Client: Which surface of the target does my minibinder cover? The target is a predicted GNAT-family N-acyltransferase from Arcanobacterium.

Target sequence: MTVIKHLSGADDLSSVLALRLEVFVCEQNVPVELEKDQRDTASGTFHVAVLDDEQRVIGTGRIFRDDDGRVHIGRVVVKREFRGGGIGEAVMSELAGLALSEFSSQGMVTIYLFAQRAAIGFYERLGYVIESDDIVLDAGIEHKLMSRVLSVCEFQRQ

Starting binder: RRLRLTEEEARRAFMRVMEELTREKGAELLSVEVEPLEDKYIFYGYLSDGSIQKASVDDKFLVLSPYKPR

Consultant: It covers the target's N-terminal strand and part of a neighboring helix. The binder's fourth strand runs alongside, with L62 and L64 making backbone hydrogen bonds to target T2 and I4, while binder F61 and V63 reach the helix at A90 and E94. All structures here are models, so every effect on binding is a prediction, not a measurement.

Client: The first round pairs D58->N, in a loop, with F61->Y, in the fourth strand. What happens?

Consultant: Predicted affinity rises, and the pair is carried forward. Y61 keeps the old ring's contacts with target T2, I4 and A90, and N58, like the aspartate, only grazes target M1. Elsewhere, binder K60 gains a backbone hydrogen bond to target T2, S65 meets target H6, and K68 forms a salt bridge with target E102. Binder L62 and P66 slip from target V3 and H6, respectively. Neither mutation can be credited separately.

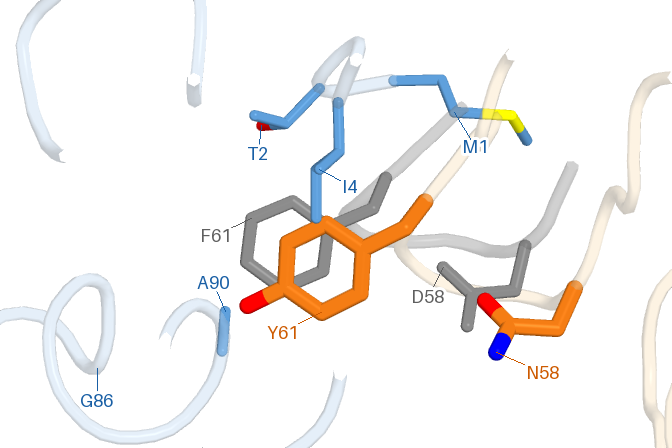
D58->N and F61->Y near target M1, T2, I4 and A90, with old side chains gray, new ones orange and target residues blue. These views use one predicted model apiece and draw its polar contacts as dashes; the text goes by what most predictions agree on, which may be fewer bonds.

Client: What about L64->M, further along that strand?

Consultant: Computed binding is essentially unchanged, so L64 stays. Methionine keeps the backbone hydrogen bonds to target I4 and H6 and the contact with K5, and also reaches V3. Either long, nonpolar side chain seems to serve.

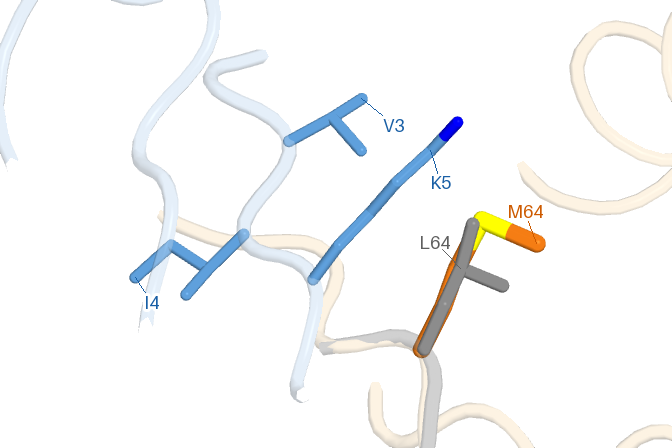
L64->M beside target V3, I4 and K5.

Client: And E20->K, in the first helix?

Consultant: The calculation is indifferent, and the running best stands. Both side chains only skim target Q55, which probably explains why reversing the charge matters so little. Binder L64 picks up target V3, without evident benefit.

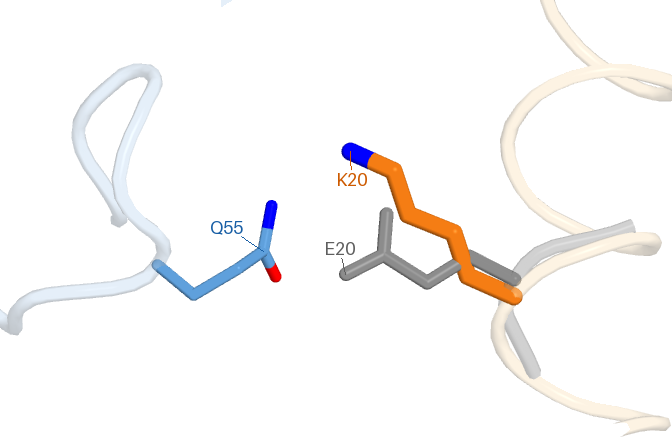
E20->K near target Q55.

Client: How does V63->M fare, in the fourth strand?

Consultant: Predicted affinity falls sharply, so V63 stays. Valine lies against target I4, H6 and E94, whereas methionine retains only I4. Binder V57 and L62 lose target M1, and K60 loses its hydrogen bond to target T2, although L62 and P66 regain target V3 and H6. I infer that a longer side chain fits poorly here and disturbs the paired strands.

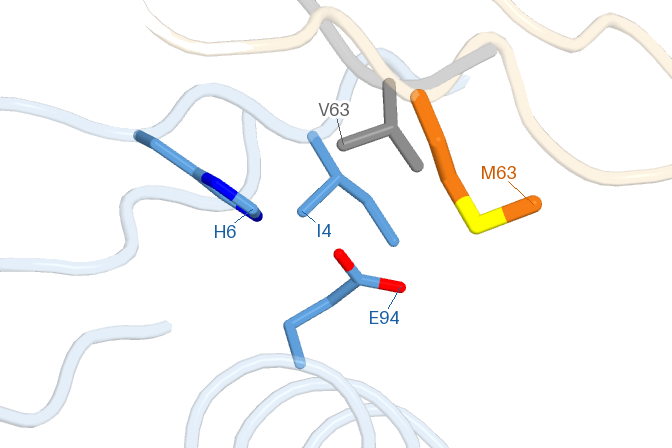
V63->M with target I4, H6 and E94.

Client: What if L5->Y, in the N-terminal loop, comes with V63->L?

Consultant: The pair is strongly disfavored by the calculation and is dropped. L5 normally touches target M1, and V63 touches target I4, H6 and E94, but the mutant cannot be placed reliably, so its contacts are unknown. Leucine, like methionine, may be too long at position 63, though the tyrosine could also be responsible.

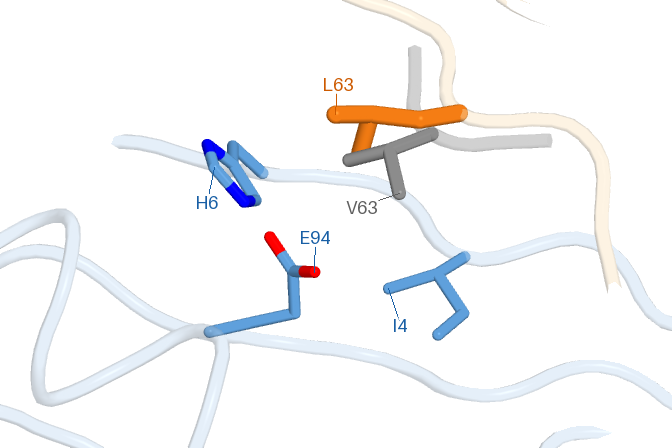
V63->L with target I4, H6 and E94.

Client: Next come L5->F and D59->W, both in loops.

Consultant: Together they are predicted to weaken binding, and neither is kept. F5 touches target M1 as leucine does, and W59 is as marginal to M1 as aspartate. The large rings find no new partners, but the contacts do not explain the decline.

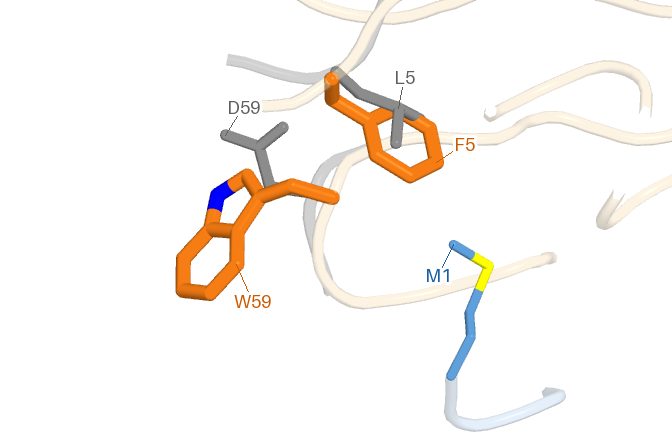
L5->F and D59->W near target M1.

Client: What comes of N58->R in the loop, with L62->Y in the fourth strand?

Consultant: Computed binding goes down steeply, and the running best holds. Before, N58 brushes target M1, while L62 rests against it and hydrogen bonds through its backbone to target T2 and I4. Afterward, the model gives no trustworthy arrangement of the complex, and either mutation could be the cause.

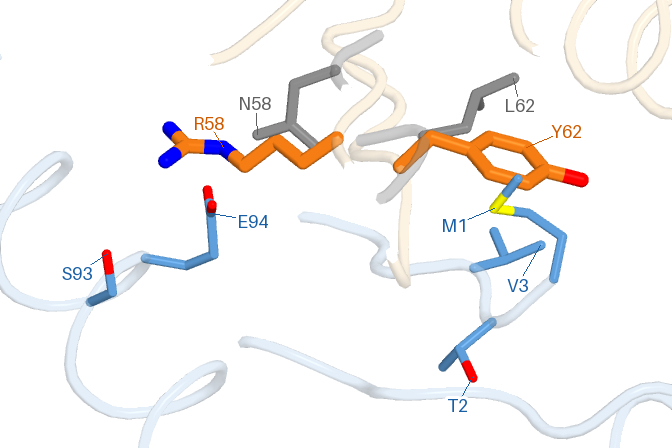
N58->R and L62->Y near target M1, T2, V3, S93 and E94.

Client: And V57->I, in the third strand?

Consultant: That is computed to be favorable, and I57 joins the running best. Both residues contact target M1, and binder L62 now touches target V3 as well. Isoleucine keeps the beta-branching that suits a strand and adds a carbon, plausibly fitting more snugly against the nonpolar methionine.

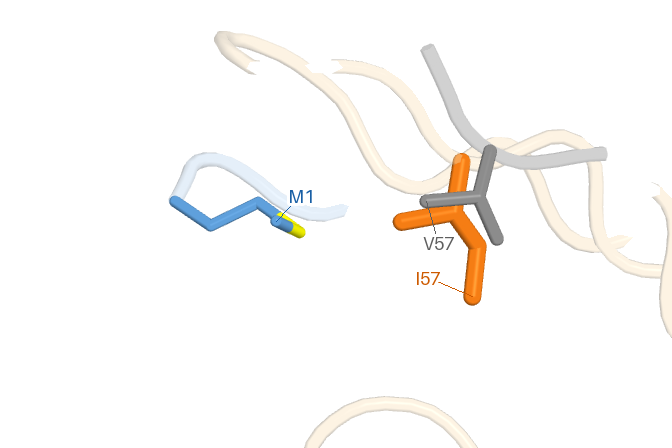
V57->I beside target M1.

Client: What does P66->F do, in the loop after the fourth strand?

Consultant: It is predicted to strengthen binding and is carried forward. Proline hardly reaches target H6, whereas phenylalanine settles against target H6, L7, S8, F46 and L98. The ring probably buries a largely nonpolar patch between the target's sheet and helix that proline leaves uncovered.

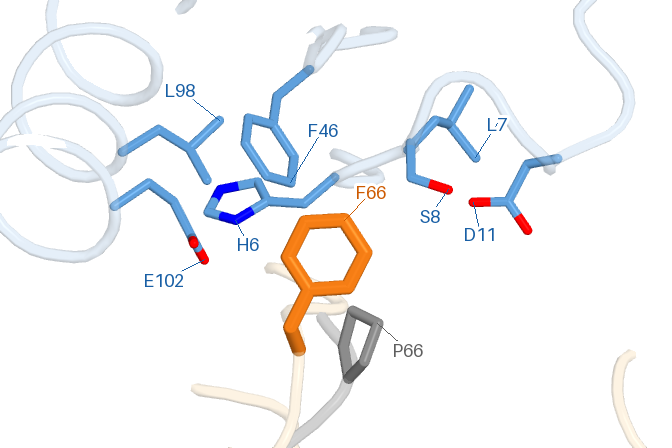
P66->F with target H6, L7, S8, F46 and L98.

Client: How about L64->A together with F66->I?

Consultant: Predicted affinity falls a long way, so both are discarded. A64 preserves the backbone hydrogen bonds to target I4 and H6 but loses leucine's contact with K5. I66 holds none of the ring's contacts consistently, and binder K68 loses its salt bridge to target E102. Both mutations remove nonpolar surface, and their shares of the loss cannot be separated.

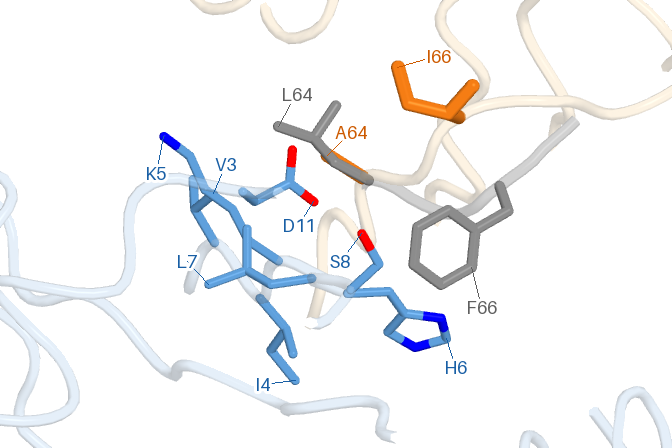
L64->A and F66->I along target I4, K5, H6, L7 and S8.

Client: What does E20->K do in the current running best?

Consultant: Computed binding again holds level, and E20 remains. Lysine, like glutamate, makes only glancing contact with target Q55, so this position appears peripheral in both backgrounds.

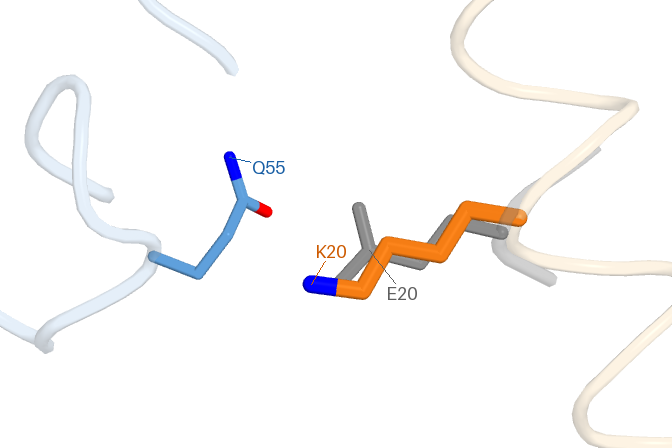
E20->K near target Q55.

Client: And Y61->Q, back in the fourth strand?

Consultant: It is computed to be unfavorable, so Y61 stays. Glutamine keeps target I4 but gives up T2 and A90. Binder V17 gains target V3, and binder E24 forms a salt bridge with target K5, without making up the difference. Since phenylalanine and tyrosine both span from the target's strand to its helix, a broad ring seems to be what matters.

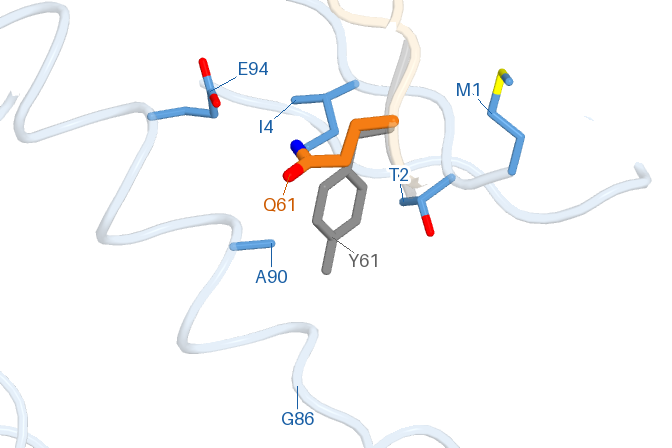
Y61->Q with target T2, I4 and A90.

Client: What about E24->D, in the first helix?

Consultant: Predicted affinity scarcely moves, and the running best is unchanged. Glutamate is only just within reach of target K5, and the shorter aspartate has no persistent partner. That fleeting contact apparently contributes little.

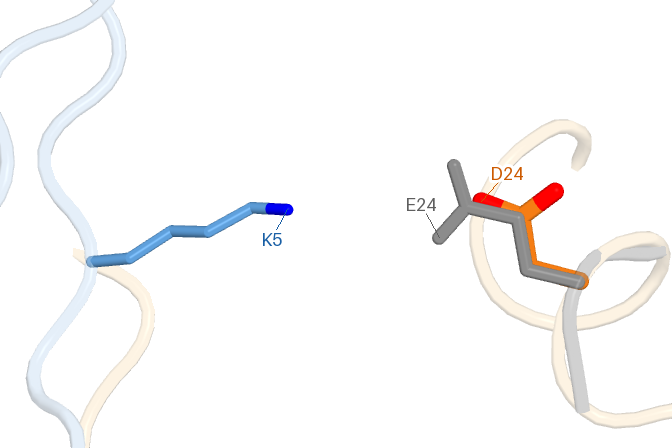
E24->D near target K5.

Client: The next round combines L62->F and F66->A.

Consultant: Computed binding goes down, and the pair is set aside. F62 retains target M1 and the backbone hydrogen bonds to T2 and I4, and also touches V3. A66 loses the patch around target F46 and L98, and the salt bridge from binder K68 to target E102 disappears. The missing ring is the likelier cause, but this pairing does not isolate it.

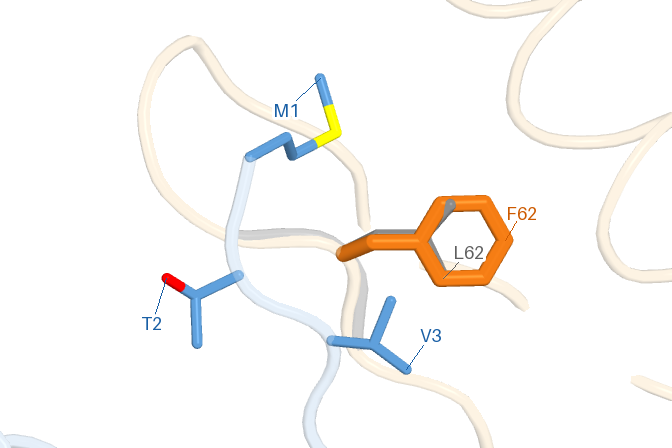
L62->F beside target M1, T2 and V3.

Client: What of R2->N, near the binder's N-terminus?

Consultant: It is computed to be neutral, so R2 stays. Neither side chain has a lasting contact with the target, which fits a position outside the interface.

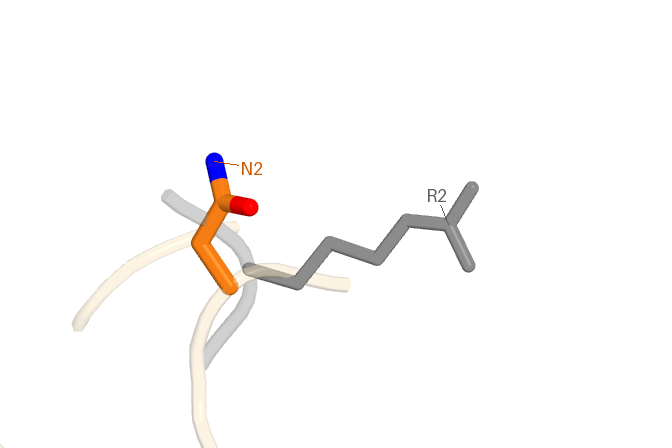
R2->N, with no target residue close enough to be drawn.

Client: And F66->V by itself?

Consultant: That is disfavored by the calculation, and F66 is retained. Valine fails to maintain the contacts with target H6, L7, S8, F46 and L98. This isolates position 66, and since proline, isoleucine and alanine also miss the patch, nonpolar character alone seems insufficient without the ring's reach.

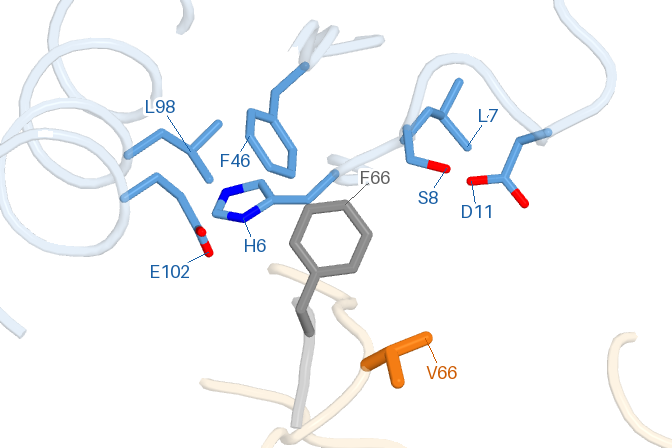
F66->V with target H6, L7, S8, F46 and L98.

Client: Which design comes out best overall?

Consultant: The one carrying V57->I, D58->N, F61->Y and P66->F. Its predicted binding is far stronger than the starting design's, and its interface is modeled with confidence.

Final binder: RRLRLTEEEARRAFMRVMEELTREKGAELLSVEVEPLEDKYIFYGYLSDGSIQKASINDKYLVLSFYKPR

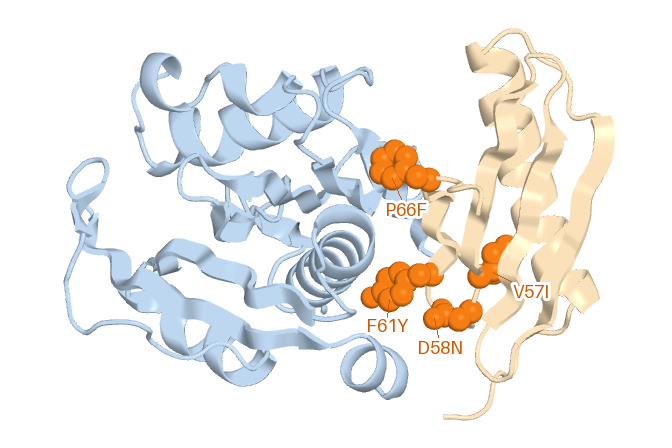
The final complex, with the target pale blue, the binder pale orange and side chains that differ from the start as orange spheres.

Client: So what does this target want from a binder?

Consultant: The predictions favor a strand paired with the target's N-terminal strand, with backbone hydrogen bonds from binder K60, L62 and L64 to target T2, I4 and H6. They favor an aromatic ring at each end: Y61 across target T2, I4 and A90, and F66 against target H6, L7, S8, F46 and L98. Between those, compact valine suits position 63, and leucine or methionine suits 64. Isoleucine at 57 is preferred against target M1, alongside binder L5 and L62. Binder K68 pairs with target E102, though its contribution is never tested alone.

The calculations argue against longer side chains at 63, glutamine at 61 and small or aliphatic residues at 66. Rings at 5, 59 or 62, arginine at 58 and alanine at 64 appear only in disfavored pairs, so they call for caution. The mutations tried at 2, 20 and 24 make little predicted difference.